Client: The target is the ORC1/DEAH AAA+ ATPase domain-containing protein from Chitinophaga.

Target sequence: MKPKKIAPQPWAMAETIVFNTLVAYFRDAQYYGNVFAVTGNAGCGKTFAAKWFAGENKSVYHLECAEYWNRKTFLEKLLLAIGEQQPGGNVAEMMDATVDALFQRETPLLIIDEADKLSDQVLYFFISFYNLLKGHCGIILMATPHLAQRIERGRRLKRKGYAEIFSRIGRRFIPLSAVSKKELAAICNANSISDEETITTVYHECEGDLRRVEREIHKRRRKNLQQQNN

Starting minibinder, 90 residues: MSFSSFSSEEIQRFQEAAQKRWEENPDGLSPEYREAAIAIAEVLVDQFSDRPKVSRRARRLLDILKKVKDAEEFFVVLLVLLSKLQKAAR

The predicted pose of the binder on its target:
Amino acid sequence: MKPKKIAPQPWAMAETIVFNTLVAYFRDAQYYGNVFAVTGNAGCGKTFAAKWFAGENKSVYHLECAEYWNRKTFLEKLLLAIGEQQPGGNVAEMMDATVDALFQRETPLLIIDEADKLSDQVLYFFISFYNLLKGHCGIILMATPHLAQRIERGRRLKRKGYAEIFSRIGRRFIPLSAVSKKELAAICNANSISDEETITTVYHECEGDLRRVEREIHKRRRKNLQQQNN
Amino acid sequence: MSFSSFSSEEIQRFQEAAQKRWEENPDGLSPEYREAAIAIAEVLVDQFSDRPKVSRRARRLLDILKKVKDAEEFFVVLLVLLSKLQKAAR
């Protein structure tokens, strides 16, 4: 007889304005080889939408950036995301390999997530990738609004590279909205929480951060399981 | 007379020299070096004109190289072009 321990239910996500907006830009970028930069607060659903889209569409490569990557590390991680088993060589060799691999795809898309974590030297590679891949490979930069502030400041101070980056992304950042209360209610409903008082509490406490919403939902599921077992 | 083709090894030596120059002065690109590097790149790209796929991609890189003003961008594009041609010469 198995123990009466019930595993937590999988987290489920409802379609939000952020999700639908991102999917529309991902499709546009993939189909036309367009380049966009999107900004949204941490937890707004950017990474979920990117992972979902990359899993549902061929030739879509999602790279989650980390701090302290140098140029070589960035290229190694990118080649691994594209499916290269043993990335190696110098920076130029890896860039050439990346470009060659992407030109072998019909409608490739690079989703560069957490782009605000990249150093200026690595972010500068965006200019090089744009020049080498323009018209063939779509590129989406995803970041918090700090990236937009950083690039705007660098442009005003006339720092090297910032005007070029801004030009390549179409001279604007696409802001993503916060999750509405209606959308949060839909997410809660999808996770078997329909009590309006609970939804209102989660909405106010989580402040649009879907990771906090997920934690609150798991916490309440765990509490309900304990009450059943007692 | 055989002025002809640069070998894979000769292209690699130029690539290595360009890499070293860039590493020693990342922001430096004299007009004299820029002009000489583009001239060499033109000769190298012409050497592959009988191989359409290589030539088309190499010509695109050469066109980009001629338009780039920034030193760091110039060296990145130059080194990518040379890597492609060095592989093609093997």
């Amino acid at each position: 007889m198995k123990p009466k321990k019930i595993a937590p239910q999988p987290w489920a996500m409802a379609e939000t304005i952020v999700f639908n907006t991102l999917v529309a830009y991902f499709r546009d970028a993939q189909y036309y080889g367009n380049v966009f930069a999107v900004t949204g607060n941490a937890g707004c659903g950017k990474t979920f939408a990117a992972k979902w889209f990359a899993g549902e569409n061929k030739s879509v490569y999602h790279l989650e950036c980390a701090e302290y990557w140098n140029r070589k590390t960035f290229l190694e991680k990118l080649l691994l995301a594209i499916g290269e088993q043993q990335p190696g060589g110098n920076v130029a060799e890896m860039m050439d390999a990346t470009v060659d691999a992407l030109f072998q795809r019909e409608t490739p898309l690079l989703i560069i997530d957490e782009a605000d974590k990249l150093s200026d030297q690595v972010l500068y590679f965006f200019i090089s990738f744009y020049n080498l891949l323009k018209g063939h490979c779509g590129i989406i930069l995803m970041a918090t609004p700090h990236l937009a502030q950083r690039i705007e400041r660098g442009r005003r101070l006339k720092r090297k590279g910032y005007a070029e980056i801004f030009s390549r992304i179409g001279r604007r950042f696409i802001p993503l909205s916060a999750v509405s209360k209606k959308e949060l209610a839909a997410i809660c409903n999808a996770n078997s929480i329909s009590d309006e008082e609970t939804i209102t509490t989660v909405y106010h406490e989580c402040e649009g951060d879907l990771r906090r919403v997920e934690r609150e939902i798991h916490k309440r599921r765990r509490k309900n399981l304990q009450q059943q077992n007692n | 007379m055989s002025f002809s083709s640069f070998s894979s090894e000769e292209i690699q030596r130029f690539q290595e020299a360009a890499q070293k120059r860039w590493e020693e002065n990342p922001d430096g690109l004299s007009p004299e070096y820029r002009e000489a590097a583009i001239a060499i790149a033109e000769v190298l790209v012409d050497q592959f004109s009988d191989r359409p796929k290589v030539s088309r991609r190499a010509r695109r890189l050469l066109d980009i190289l001629k338009k780039v003003k920034d030193a760091e961008e110039f060296f990145v594009v130059l080194l990518v072009l040379l890597s492609k041609l060095q592989k093609a010469a093997r």

All structures and outcomes here are computed predictions, and none has been measured in an experiment.

How does the binder fare with V80→L and S83→Q, both in helix 4?

Consultant: V80 rests against the target's D96, while S83 only grazes target residues A92, E93 and D96. The mutant ranks lower, so the starting design stays. The model cannot place it confidently on the target. Larger side chains may crowd this face of the helix, but neither mutation can be blamed alone.

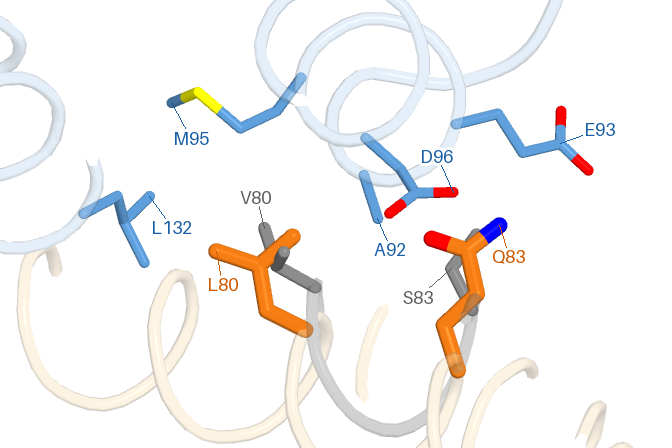
V80→L and S83→Q near target A92, E93, M95, D96 and L132, with old side chains gray, new ones orange and target residues blue. These views use one predicted model apiece and draw its polar contacts as dashes; the text goes by what most predictions agree on, which may be fewer bonds.

Client: What about E72→D in helix 4?

Consultant: E72 forms a salt bridge with target R71 and lies against target Y124. The mutation is predicted to be beneficial and is carried forward. D72 gives up the bridge, keeps Y124 and hydrogen-bonds to target S128. In binder helix 1, Q15 gains target N90 and A92, and W22 gains target F125, although binder E73 loses target Y124 and I127. The shorter acid may let helix 1 settle closer.

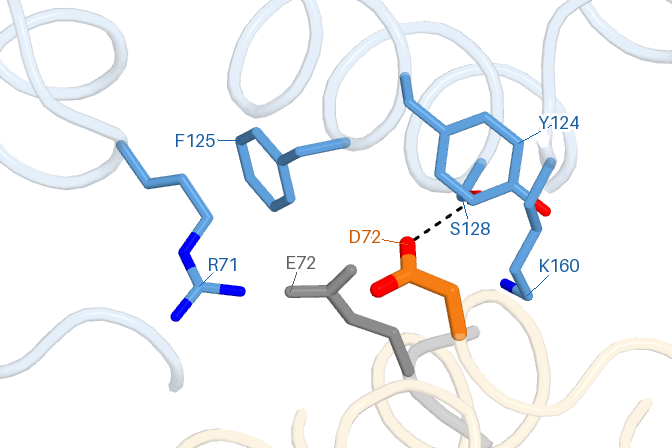
E72→D with target R71, Y124, F125, S128 and K160.

Client: And I64→M, in helix 3?

Consultant: I64 touches target N131 in the starting design, but has no steady partner in the best design so far. This mutant ranks higher, and M64 is kept. Methionine meets target L132, and binder W22 adds target V91. A longer, flexible nonpolar chain probably reaches a leucine that isoleucine cannot.

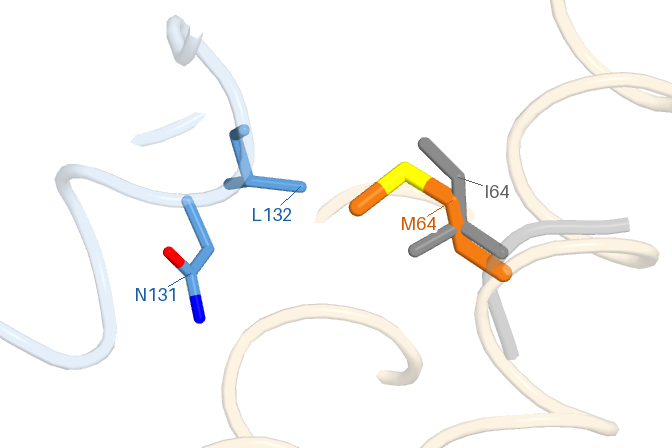
I64→M beside target N131 and L132.

Client: What happens with M64→I and D70→L together?

Consultant: M64 has that contact with target L132. D70, in a binder loop, leans on target Y124 and hydrogen-bonds to it, but sits near the like charge of target E164. The pair ranks far worse and is dropped. I64 touches target N131, and L70 lies against target K160, G161 and E164. Binder D27, D72 and E73 lose contacts with target K160, S128 and N131, respectively. Giving up methionine probably costs something, and leucine cannot hydrogen-bond to the tyrosine through its side chain, but each mutation's share is uncertain.

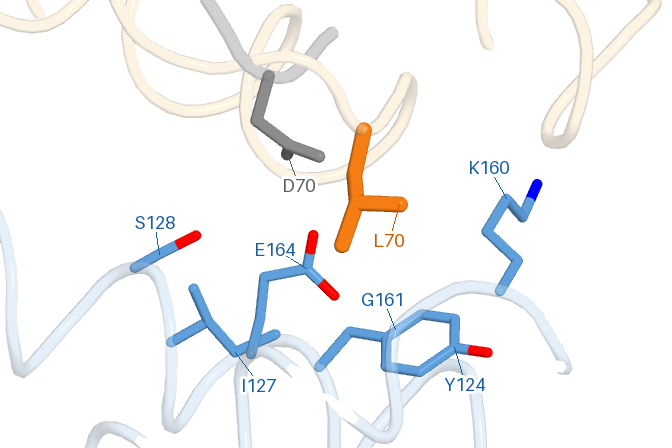
D70→L among target Y124, K160, G161 and E164.

Client: How about L61→R in helix 3 with E73→K in helix 4?

Consultant: L61 just brushes target L132. E73 nestles against target N131, hydrogen-bonds to it and forms a salt bridge with target R168. By the model, this mutant is far less likely to bind, and it is set aside. No reliable pose emerges. Lysine would put a positive charge near R168, and arginine would bring one toward a nonpolar patch, so either could contribute.

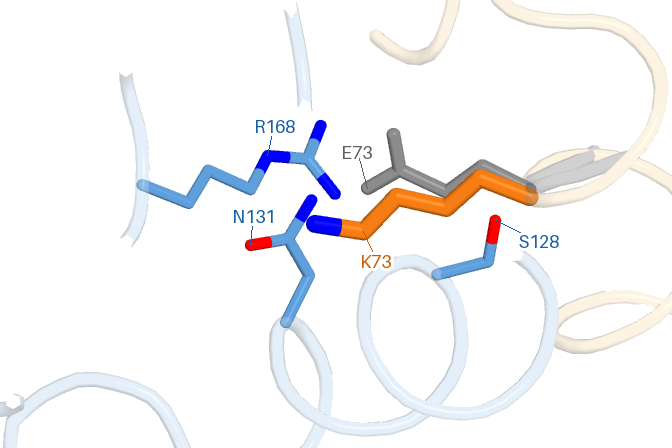
E73→K, laid onto the earlier design's pose, with target S128, N131 and R168.

Client: What does S83→A do?

Consultant: In the best design so far, S83 contacts target A92 and D96, with a hydrogen bond to the latter. The mutation is predicted to destabilize the complex, so serine stays. Alanine touches target A92 and E93 but has no hydroxyl for D96. Binder Q15 also loses target N90 and A92, and binder W22 loses target V91. The cost may come from both the missing bond and the loosening of helix 1.

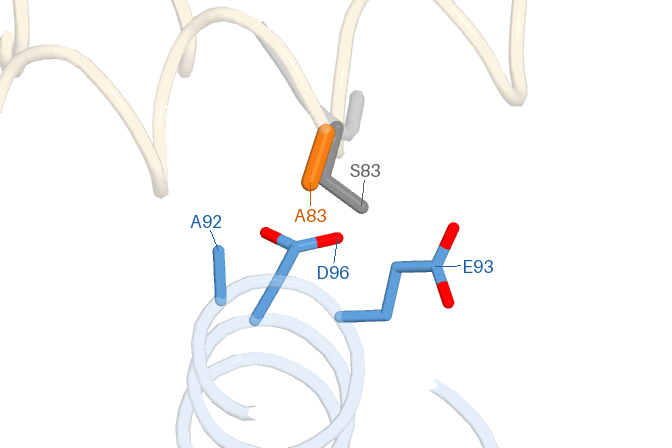
S83→A facing target A92, E93 and D96.

Client: And V76→M, in helix 4?

Consultant: V76 sits in a largely nonpolar pocket made of target M95, F125, S128, F129 and L132. The mutant ranks far lower and is not kept. M76 contacts target V91, M95 and F125, and the whole pose shifts. Binder V80 gains target A92, but Q15 loses its partners and W22 loses target V91. Methionine seems too long to sit where valine does.

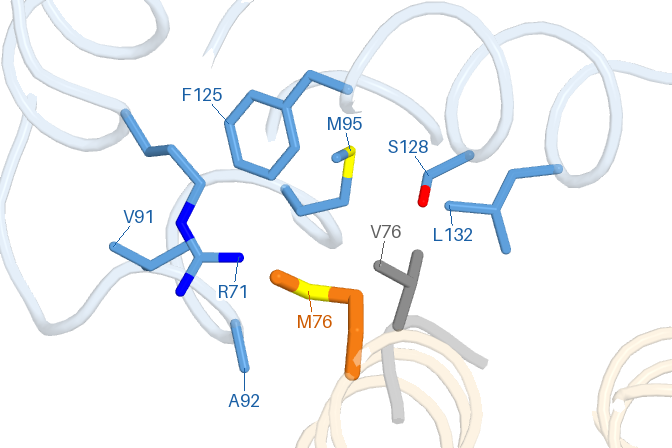
V76→M with target V91, M95, F125, S128 and L132.

Client: What about L61→Y?

Consultant: L61 is only marginally in touch with target L132. The mutation is predicted to be deleterious, and leucine remains. Tyrosine does reach L132, while binder D72 gains a salt bridge to target K160 and binder S83 meets target E93. However, helix 1 again loses its contacts with target N90, V91 and A92, which may outweigh those gains.

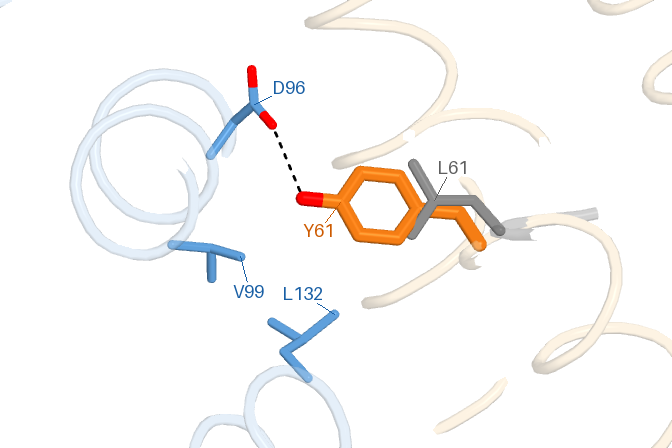
L61→Y near target D96, V99 and L132.

Client: How does D72→E fare, restoring the original residue?

Consultant: D72 lies against target Y124 and hydrogen-bonds to target S128. The mutant ranks better and becomes the best design so far. E72 recovers the salt bridge to target R71 and touches both Y124 and F125 on the target. Binder D70 is no longer close to target E164, though binder V77 loses target L132. The only sequence difference from the earlier comparison of these acids is M64, so the preference appears to depend on how that methionine seats the binder.

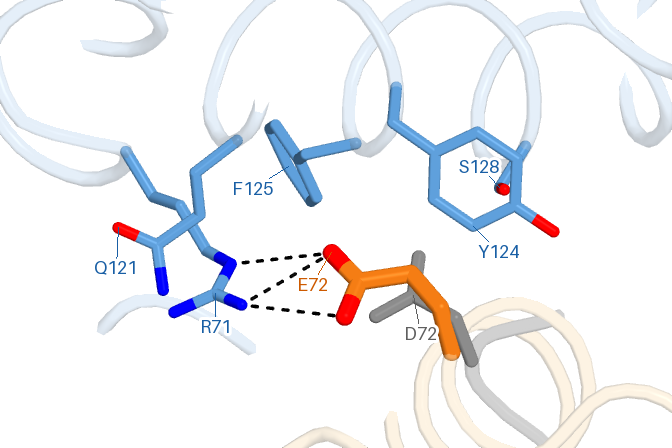
D72→E with target R71, Q121, Y124, F125 and S128.

Client: And N25→S, in the loop after helix 1?

Consultant: N25 makes no lasting contact with the target. The mutation is predicted to be neutral and is not adopted. Serine finds no partner either, which probably explains the result. Elsewhere, binder E72 gains target S128, and binder D70 moves back near target E164.

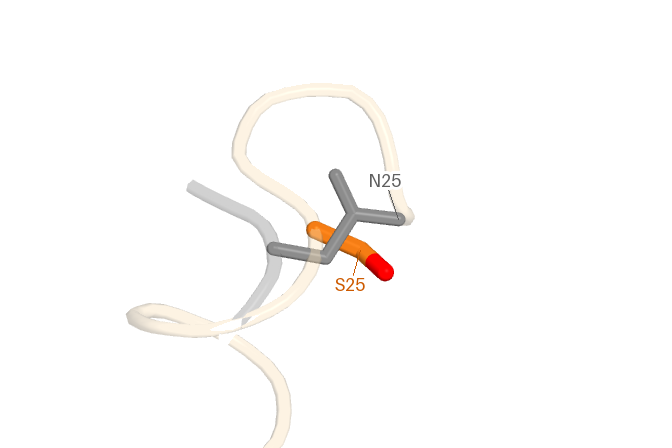
N25→S, with no target residue close enough to be drawn.

Client: What does S83→A do now that E72 is back?

Consultant: S83 still touches target A92 and hydrogen-bonds to target D96. This time the mutant ranks about the same, and serine is retained. Alanine again meets target A92 and E93, and binder K84 loses a backbone hydrogen bond with D96. The helix 1 contacts survive here, suggesting that their loss matters more to the earlier result than the hydroxyl does.

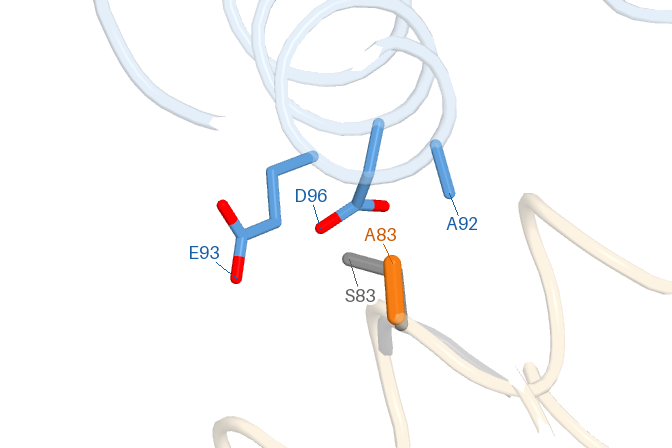
S83→A beside target A92, E93 and D96.

Client: What about Q19→L in helix 1, with P26→Q in the following loop?

Consultant: Both residues are on the fringe: Q19 skims target N90, V91 and A92, and P26 skims target R71 and Q121. Together the mutations are predicted to stabilize the complex, and both are carried forward. L19 settles against N90, Q26 has no steady partner, and binder S83 loses target A92. Leucine's closer fit is a plausible reason, but a change in loop flexibility could also count, and neither mutation appears alone.

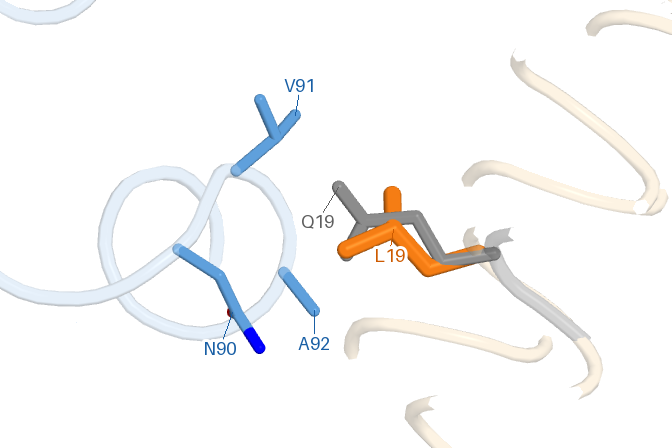
Q19→L next to target N90, V91 and A92.

Client: And L79→Y, in helix 4?

Consultant: L79 fits against target A92 and M95. The mutation is predicted to be strongly deleterious, so leucine stays. The model finds no dependable arrangement of the complex, leaving no new contacts to read. The rigid ring and its polar tip may not fit this close nonpolar contact.

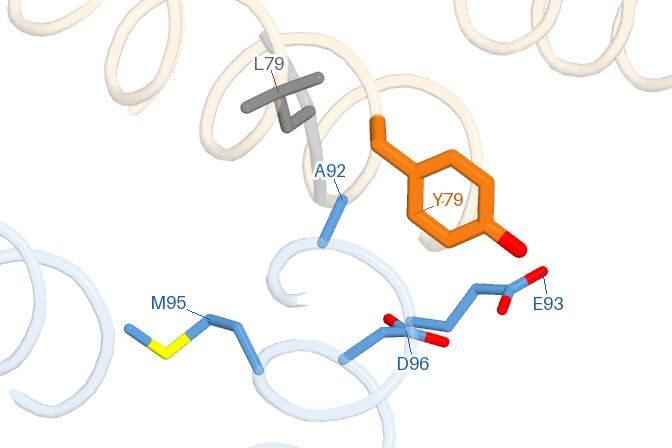
L79→Y with target A92, E93, M95 and D96.

Client: How do Q15→L and V76→I fare together?

Consultant: Q15 hydrogen-bonds to target N90 and touches target A92, while V76 occupies the pocket around target F125. The ranking is essentially unchanged, and neither mutation is kept. L15 holds A92 without the hydrogen bond, I76 retains all of valine's partners, and binder R90 gains a salt bridge to target E93. Isoleucine branches at the beta carbon as valine does, which may preserve the fit, although opposing effects of the two mutations could cancel.

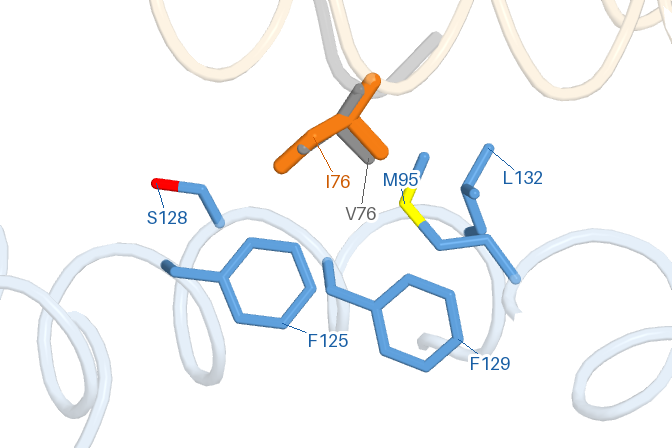
V76→I among target M95, F125, S128, F129 and L132.

Client: What about V76→L?

Consultant: V76 contacts target M95, F125, S128, F129 and L132, as before. This mutant ranks worse, so valine remains. Leucine misses L132 while keeping the others. Binder E72 loses target F125, and binder S83 regains target A92 but loses its hydrogen bond to target D96. Taken with methionine and isoleucine, this suggests that the pocket prefers branching close to the backbone, and that being nonpolar is not enough.

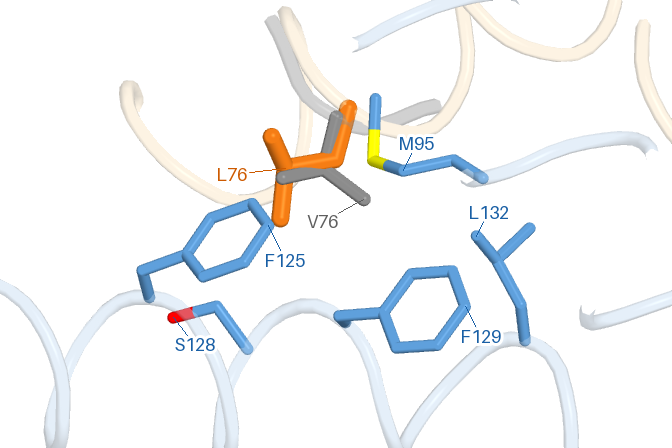
V76→L among target M95, F125, S128, F129 and L132.

Client: Which design is best overall?

Consultant: It carries Q19→L, P26→Q and I64→M, with position 72 back at glutamate. It ranks far higher than the start, and its interface is predicted with confidence.

Final sequence: MSFSSFSSEEIQRFQEAALKRWEENQDGLSPEYREAAIAIAEVLVDQFSDRPKVSRRARRLLDMLKKVKDAEEFFVVLLVLLSKLQKAAR

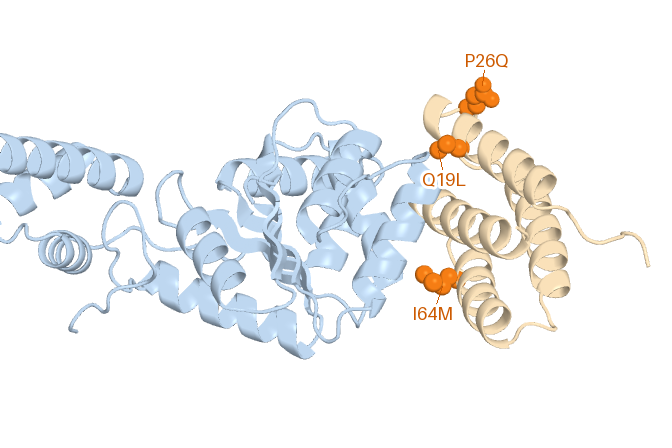
The whole final complex, with the target pale blue, the binder pale orange and side chains that differ from the start as orange spheres.

Client: So what does this target want from a binder?

Consultant: The predictions favor a closely fitted nonpolar center on binder helix 4. That means a compact, beta-branched residue at 76 for the pocket around target M95, F125, F129 and L132, with binder L79 and V80 alongside. A flexible methionine at 64 reaches target L132. From helix 1, aromatic W22 covers target R71, V91, M95 and F125, while Q15 and L19 meet target N90.

Around that center, they favor complementary polar groups: binder D70 for target Y124, binder E72 for target R71, and binder E73 for target N131. The target's acidic D96 and D100 are met by the binder's basic R57, K84 and K87, with a small residue, preferably serine, at 83. The best length of the acid at 72 depends on the rest of the design.

The predictions argue against longer or differently branched chains at 76, tyrosine at 61 or 79, and enlarging 80 and 83 together. Replacing the acids at 70 or 73 also looks risky, though that evidence comes only from paired mutations. Finally, they disfavor gaining a local contact at the price of pulling helix 1 away from target N90, V91 and A92.